User: A tyrosine beside a tryptophan on one target helix stands out in this site. The target is a DUF3800 domain-containing protein from an Armatimonadota bacterium: MDNHPNKFVIYIDESGDLGFAPGSSRFFVIVCLVSRCTENYLIKRCVRKFKKKRNLSADVELKASNTRLAHRNEFCRSLSRLPCSVHYIVVDKSNVEPKLRQDTNILYNYMAGLLLAPVMAEMDNAVINLDSRTVKVASGNSLSEYLRIKLWYEMNSLVSVEFAYLDSRDCLGIQAADMISNAVFRYYENKDSSGIKLLRKLLNGEKKLFFGGSTNKKRHPASG

The starting minibinder is: SEEERRNLQEWVDASAFQLRKIKRVGGDTTREEKILAEIARMLARPNPDFARIKRKIKGLQKLIKALYELVIDELGLGFLFKKN

Here is the predicted structure of the unmutated complex.
């Protein structure tokens, strides 16, 4: 297996919901966890080690919703040491225009395109791993078709894009992305920064789709 | 390399599909189809000049982008590609 420095593995997960009914979350988050193909095994190893430390069978799905907060944060700290990057997009659903509320699959694809296209544009190849229980169909266009159109023609990229729709129980990287999406979601929805702060070294892209609204996070002049 | 040929062939095949969609909704794809056919022939040669092929692809990408802009609403993509 040759060294291919611009080949990447991307894991996607979401937190919150795209519903607009009473009781729905205010925010919806999509995250992507990005690693080079040659370094991806480190993410898998991190998840396996964490499961062993928590006395979880290898077959048990690691889920943020079933993990105590302190342990979720411990995972984020462990992940933060790895050569990978995290990017996310968050929408404030209270500001979403009525047309997008009618077809949440269009909103999802729009968010995913804004998130993934800049990340992927300079890659030679990317394998995008998504939970197979997530079906994204918008007006006859799939996420994969939309993303290829955006990358190849709008951005003039030649990236080869592969999609893998996997059962999250069988994909350790999606389980890591679940823990990340939870950390980001808690920051926006619950004003709990404990997880996202631990992921700070990995954060390489933050997109806020607030339609003119303000962000929860003030500008940080410390980096210059 | 054979991987590079395979990846570019995937691009060619997918682009042919996209041009057919544009044509079905009334786009004039004549020029782009000719360029794509030339790229396909160059890629099929025993020892393709991948650098030259990629340059032609970059030119074609811009032409296909312009086609999308003309028929984007007919394709149902208007909001997804709306610029602000």
């Amino acid at each position: 297996m040759d060294n291919h420095p611009n080949k990447f593995v991307i894991y996607i997960d979401e937190s919150g919901d795209l519903g607009f009914a009473p009781g729905s979350s205010r925010f919806f988050v999509i995250v992507c966890l990005v690693s080079r193909c040659t370094e991806n095994y480190l993410i898998k190893r991190c998840v396996r080690k964490f499961k062993k430390k928590r006395n979880l069978s290898a077959d048990v799905e690691l889920k943020a919703s079933n993990t105590r907060l302190a342990h979720r944060n411990e995972f984020c700290r462990s992940l933060s040491r790895l050569p990978c990057s995290v990017h996310y997009i968050v929408v404030d659903k209270s500001n979403v225009e009525p047309k997008l509320r009618q077809d949440t699959n269009i909103l999802y694809n729009y968010m995913a395109g804004l998130l993934l296209a800049p990340v992927m544009a300079e890659m030679d190849n990317a394998v995008i791993n998504l939970d197979s229980r997530t079906v994204k169909v918008a007006s006859g266009n799939s996420l994969s078709e939309y993303l290829r159109i955006k990358l190849w023609y709008e951005m003039n990229s030649l990236v080869s894009v592969e999609f893998a729709y996997l059962d999250s129980r069988d994909c350790l990287g999606i389980q890591a992305a679940d823990m990340i999406s939870n950390a980001v979601f808690r920051y926006y929805e619950n004003k709990d920064s404990s997880g996202i702060k631990l992921l700070r070294k990995l954060l390489n892209g933050e997109k806020k789709l607030f339609f003119g609204g303000s962000t929860n996070k003030k500008r940080h002049p410390a980096s210059g | 390399s054979e991987e590079e040929r395979r990846n570019l062939q995937e691009w060619v095949d997918a682009s042919a599909f996209q041009l057919r969609k544009i044509k079905r909704v009334g786009g004039d794809t004549t020029r782009e189809e000719k360029i794509l056919a030339e790229i396909a022939r160059m890629l099929a040669r025993p020892n393709p000049d991948f650098a030259r092929i990629k340059r032609k692809i970059k030119g074609l990408q811009k032409l296909i982008k312009a086609l999308y802009e003309l028929v984007i609403d007919e394709l149902g993509l208007g909001f997804l590609f709306k610029k602000n």

How does it sit?

Expert: Its first and third helices meet around that pair, the target's Trp152 and Tyr153, and its tail loop reaches the target's Tyr110 and Tyr146. Every structure and binding effect here is computed, not measured.

User: Binder Trp11 rests on target Trp152 and Tyr153. Does W11Y weaken the predicted interaction?

Expert: Yes, severely, and no reliable pose emerges. The smaller, more polar ring probably covers that aromatic pair less well.

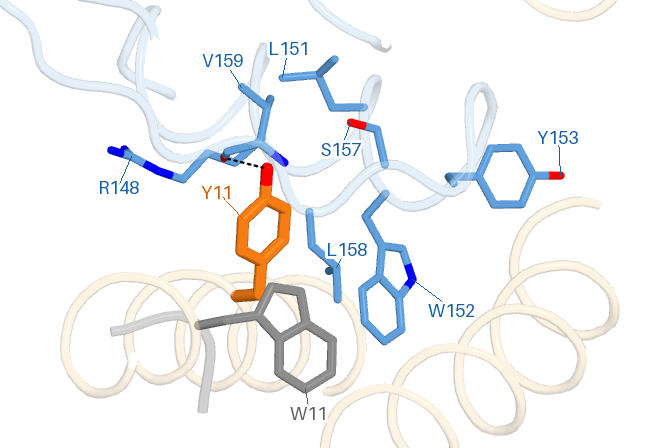
W11Y near target Trp152 and Tyr153, with the old side chain gray, the new one orange and target residues blue. These views use one predicted model apiece and draw its polar contacts as dashes; the text counts only contacts that most of the models share.

User: Phe79, in the binder's tail, touches target Leu100 and Tyr110. Would skipping F79Y mean missing a better predicted binder?

Expert: Yes, modelled binding improves, so this becomes the parent sequence. Tyr79 keeps both contacts and hydrogen-bonds to target Glu97, while the tail gains backbone hydrogen bonds. The added hydroxyl may help settle the loop.

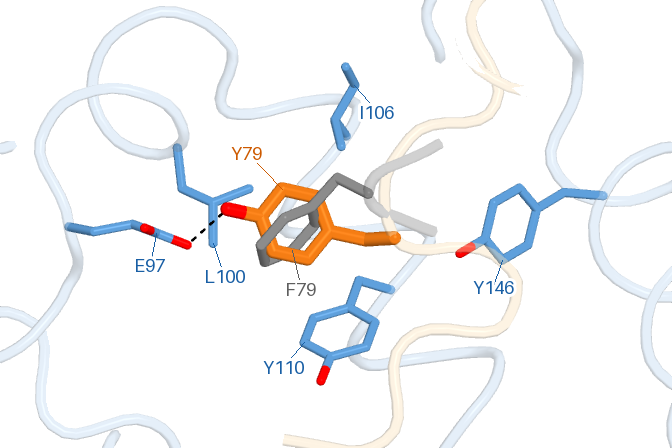
F79Y with target Glu97, Leu100 and Tyr110.

User: Binder Leu8 grazes target Leu158, Tyr79 bonds to Glu97, and Leu80 lies against Tyr146, Ile149 and Lys150. Does predicted binding survive L8F+Y79F+L80K intact?

Expert: No, it is expected to weaken. Phe8 still only grazes, Phe79 loses Glu97, and Lys80 keeps just Tyr146. A looser tail is plausible, but no single substitution can be blamed.

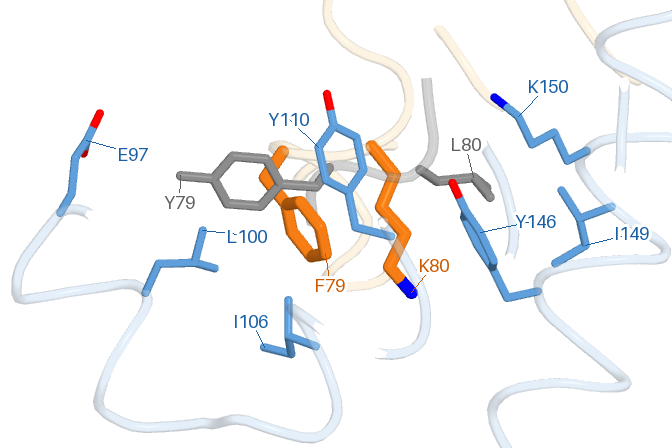
Y79F and L80K with target Glu97, Tyr110, Tyr146 and Ile149.

User: Binder Leu80 also makes backbone hydrogen bonds to target Tyr146 and Lys150. Is predicted binding preserved, improved or reduced following L80P?

Expert: Greatly reduced in the model. Pro80 touches only Tyr146, and both bonds disappear. Proline restricts the backbone and lacks an amide hydrogen, which may not suit this loop arrangement.

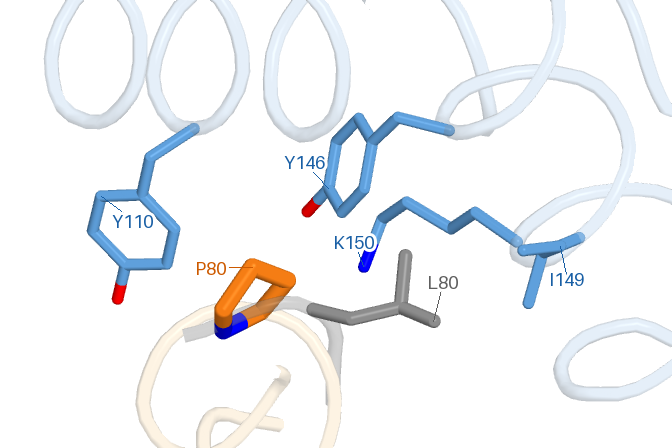
L80P with target Tyr146, Ile149 and Lys150.

User: Tyr68, on the binder's third helix, contacts target Ile149 and Tyr153. Does Y68L weaken the predicted interaction?

Expert: No, the modelled interaction tightens, and Y68L joins F79Y in the parent sequence. Leu68 touches only Tyr153, while binder Ile57 and Lys58 pick up target Leu158 and Asn156. A smaller side chain may let the helix seat better.

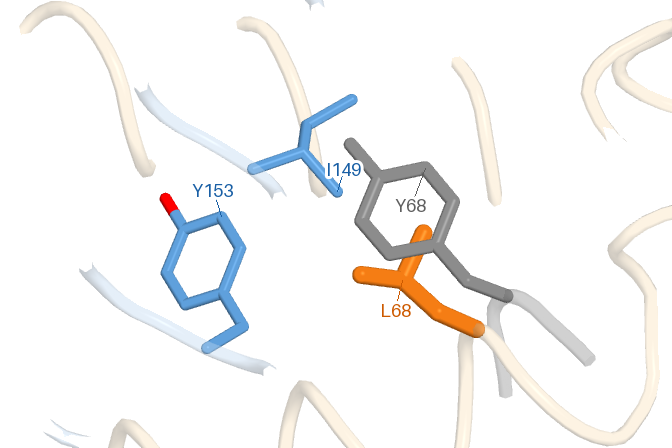
Y68L with target Ile149 and Tyr153.

User: Binder Ala14 touches target Trp152; Leu80 now meets Ile106, Asn109, Tyr110 and Tyr146; and Phe81 meets Tyr146, Ile149 and Glu154. Would dropping A14F+L80P+F81L cost me a better predicted binder?

Expert: No, predicted binding falls sharply, with no dependable pose. Altering adjacent tail residues may dislodge the loop, though the substitutions' effects can't be separated.

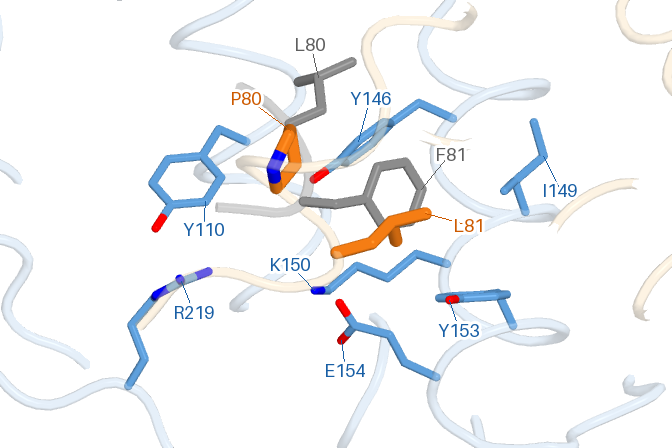
L80P and F81L with target Tyr110, Tyr146, Ile149 and Glu154.

User: Ala44, on the binder's second helix, has no steady target contact. Does predicted binding survive A44S intact?

Expert: Yes, it is modelled as about the same. Serine makes no steady contact either, probably being too far away to matter. The parent sequence stays.

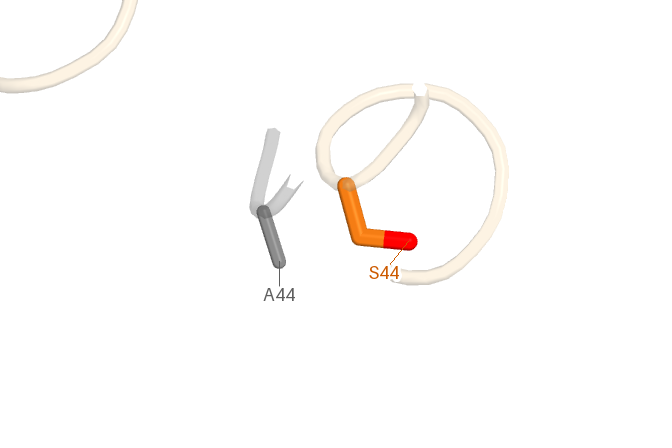
A44S, with no target residue close enough to draw.

User: With Leu68 present, binder Leu80 spans target Ile106, Asn109, Tyr110 and Tyr146. Is predicted binding preserved, improved or reduced by L80P alone here?

Expert: It is predicted to drop steeply. Pro80 retains Tyr110 and Tyr146 but loses the rest, including a backbone hydrogen bond to Tyr146. Nothing nearby seems to compensate.

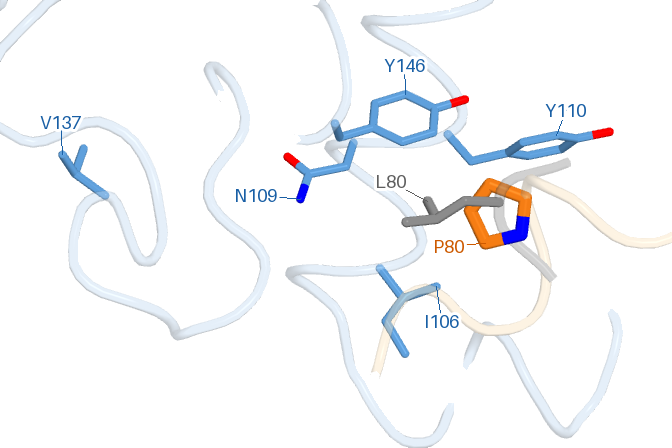
L80P with target Ile106, Asn109, Tyr110 and Tyr146.

User: Ala66, on the binder's third helix, makes no lasting target contact. Does A66E weaken the predicted interaction?

Expert: No, the computed interaction is essentially unaffected, and the parent sequence stands. Glu66 also stays clear of the target, so its charge presumably matters little.

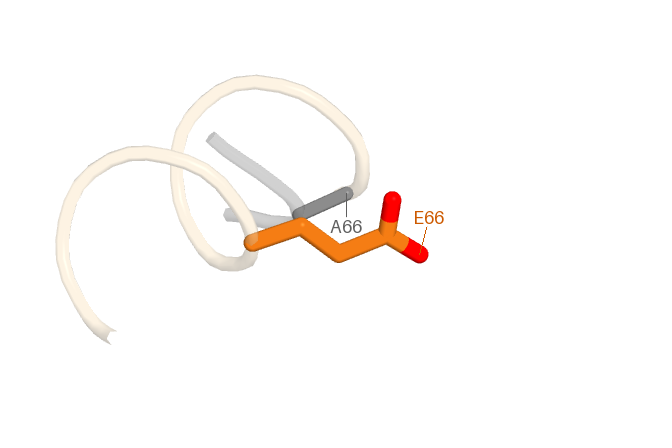
A66E, with no target residue within drawing range.

User: Binder Glu3 forms a salt bridge with target Lys7, Lys21 bonds to Asn141 and Glu145, and Gly76 has no steady partner. If I omit E3P+K21M+G76S, do I miss a better predicted binder?

Expert: No, expected binding is far poorer, and the placement becomes uncertain. Removing the charges behind those salt bridges could explain it, as could altered backbone flexibility.

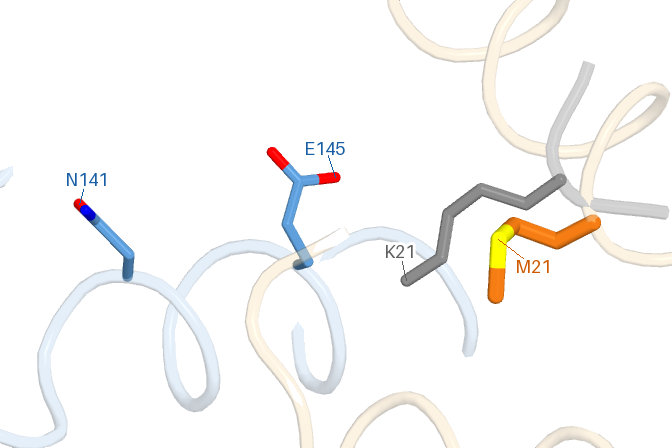
K21M with target Asn141 and Glu145.

User: Binder Ser15 hydrogen-bonds to target Tyr153. Does predicted binding come through S15V intact?

Expert: No, it weakens drastically in the model, leaving no trustworthy pose. Valine cannot make that bond, and its branched side chain may crowd the tyrosine.

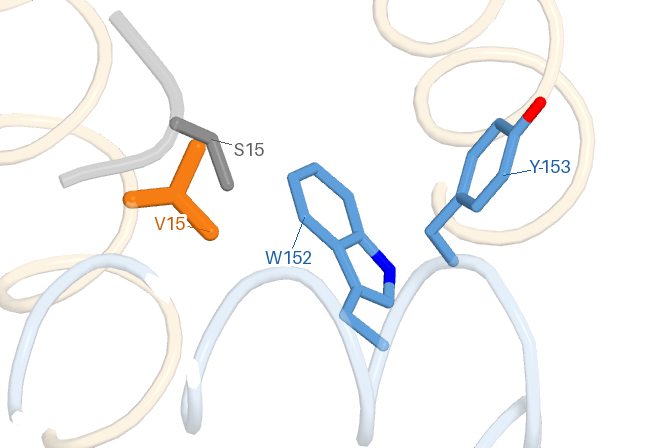
S15V with target Trp152 and Tyr153.

User: Binder Gln18 hydrogen-bonds to target Glu145 and leans on Ile149. Is predicted binding preserved, improved or reduced following Q18G?

Expert: Heavily reduced, by prediction. Gly18 holds no steady contact. Removing the side chain probably leaves a gap over Ile149, and glycine tends to destabilize helices.

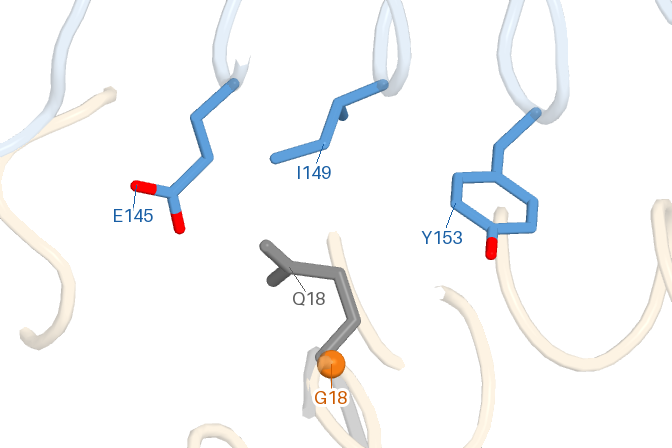
Q18G with target Glu145, Ile149 and Tyr153.

User: Binder Phe81 sits against target Tyr146, Ile149 and Glu154. Does F81D weaken the predicted interaction?

Expert: Yes, by a wide margin in the model. Asp81 merely brushes Tyr110, and binder Leu80 stops packing against Tyr146. A short acid likely suits neither the hydrophobic patch nor nearby Glu154.

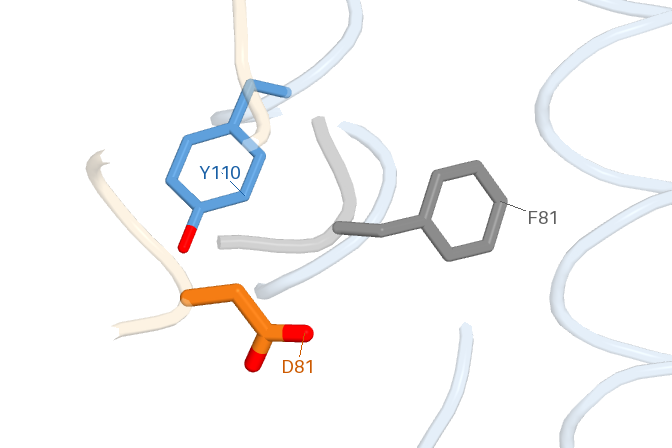
F81D with target Tyr110, the old binder laid onto the new pose.

User: Binder Ala14 touches target Trp152, Leu77 touches Asn141, and Leu80 covers Ile106, Asn109, Tyr110 and Tyr146. Would leaving out A14F+L77P+L80P mean missing a better predicted binder?

Expert: Yes, predicted binding improves, and this variant becomes the parent sequence. The pose shifts. Phe14 spreads over target Glu145, Arg148, Ile149, Trp152 and Tyr153. Pro77 meets Ile106 and makes a backbone hydrogen bond to Asn141, while Pro80 rests on Tyr146, Ile149 and Lys150. Since L80P fares badly alone, and with A14F+F81L, the gain seems to depend on context, perhaps a reshaped tail. No substitution can take sole credit.

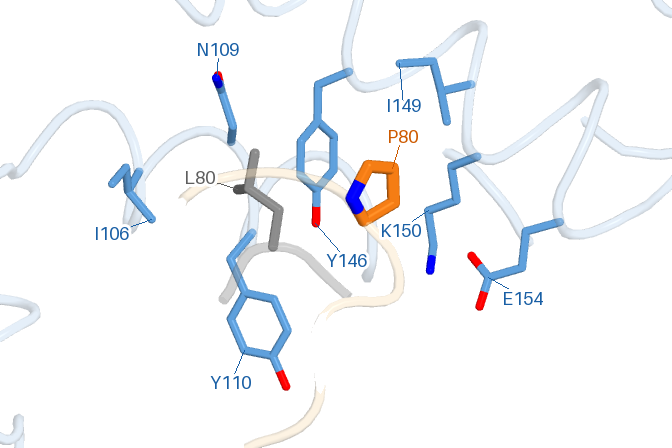
L80P with target Tyr146, Ile149 and Lys150.

User: Binder Gln18 bonds to target Glu145, Gln61 bonds to Asn156 and the backbone of Trp152 and Ser157, and Lys65 lies along Tyr153 and Glu154. Does predicted binding survive Q18E+Q61S+K65R intact?

Expert: Yes, it is computed to be about level, so the parent sequence is unchanged. Glu18 still covers Ile149 and Tyr153 despite facing Glu145's like charge. Ser61 keeps only Tyr153, while Arg65 adds a hydrogen bond to Glu154's backbone. Gains may offset losses.

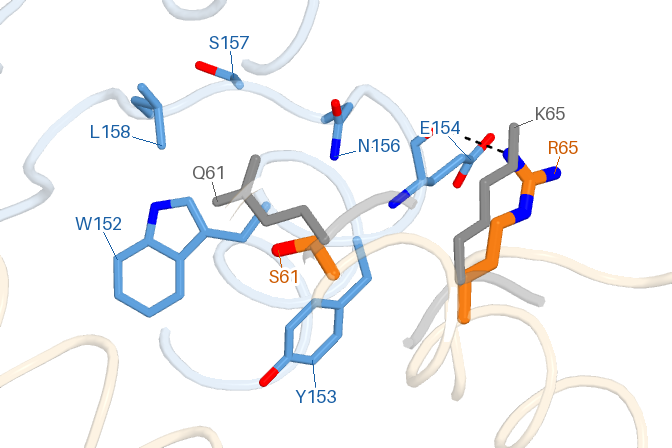
Q61S and K65R with target Trp152, Tyr153, Glu154 and Asn156.

User: With binder Lys65 against target Tyr153 and Glu154, is predicted binding preserved, improved or reduced following K65Y?

Expert: Much reduced in the prediction, with no credible pose. Given that the arginine variant holds up, a flexible, positive side chain probably fits beside Glu154 better than a rigid ring.

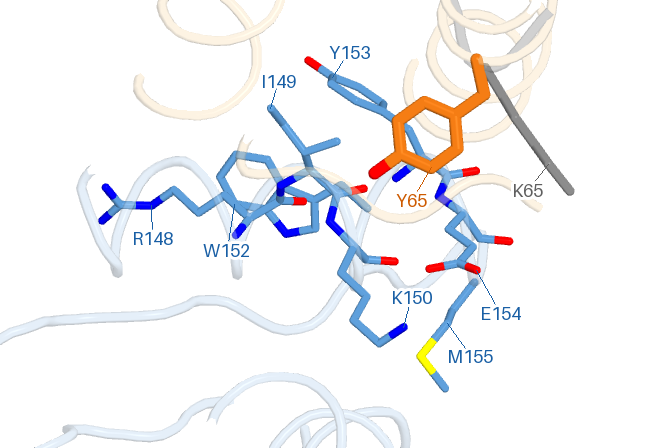
K65Y near target Tyr153 and Glu154, the variant laid onto the earlier design's pose.

User: Binder Ile57 contacts target Leu158. Does I57M weaken the predicted interaction?

Expert: No, modelled binding hardly changes, and the parent sequence stays. Met57 makes the same contact, suggesting that either hydrophobic side chain serves.

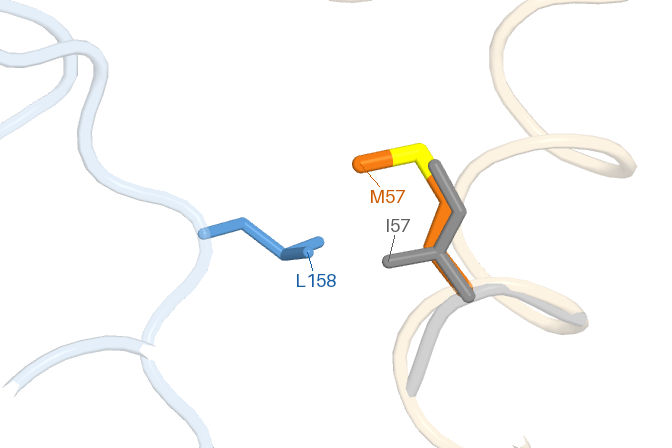
I57M with target Leu158.

User: Which design comes out best?

Expert: The one carrying A14F+Y68L+L77P+F79Y+L80P, which has a confidently modelled interface and is predicted to bind far better than the start: SEEERRNLQEWVDFSAFQLRKIKRVGGDTTREEKILAEIARMLARPNPDFARIKRKIKGLQKLIKALLELVIDELGPGYPFKKN

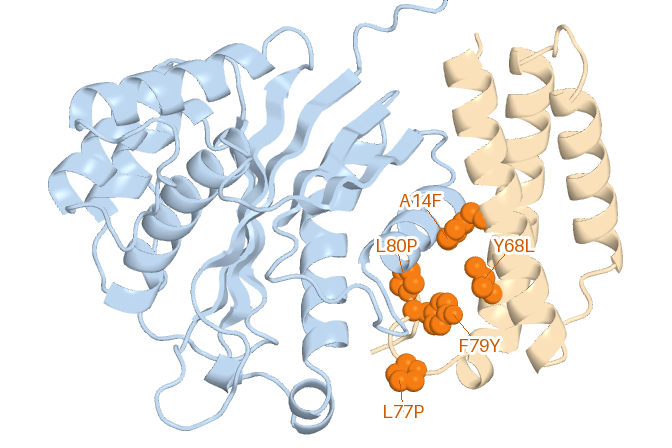
The final complex, target pale blue and binder pale orange, with side chains that differ from the start as orange spheres.

User: What does this target want from a binder?

Expert: The predictions favor close packing around the target's Ile149, Trp152 and Tyr153. On the binder's first helix, that means tryptophan at 11, a small hydrogen-bonding residue at 15 and a side chain long enough to reach Ile149 at 18. On the third, they favor a hydrophobic residue at 57, a long positive one at 65 and leucine over tyrosine at 68. The best design also retains salt bridges from Glu3 and Lys21.

In the binder's tail, they favor keeping Phe81. Tyrosine at 79 helps when introduced, though it ends up against target Ile149 rather than Glu97. Prolines at 77 and 80 are favored as a set with Phe14. The predictions argue against proline at 80 alone, tyrosine at 11 or 65, valine at 15, glycine at 18 and aspartate at 81.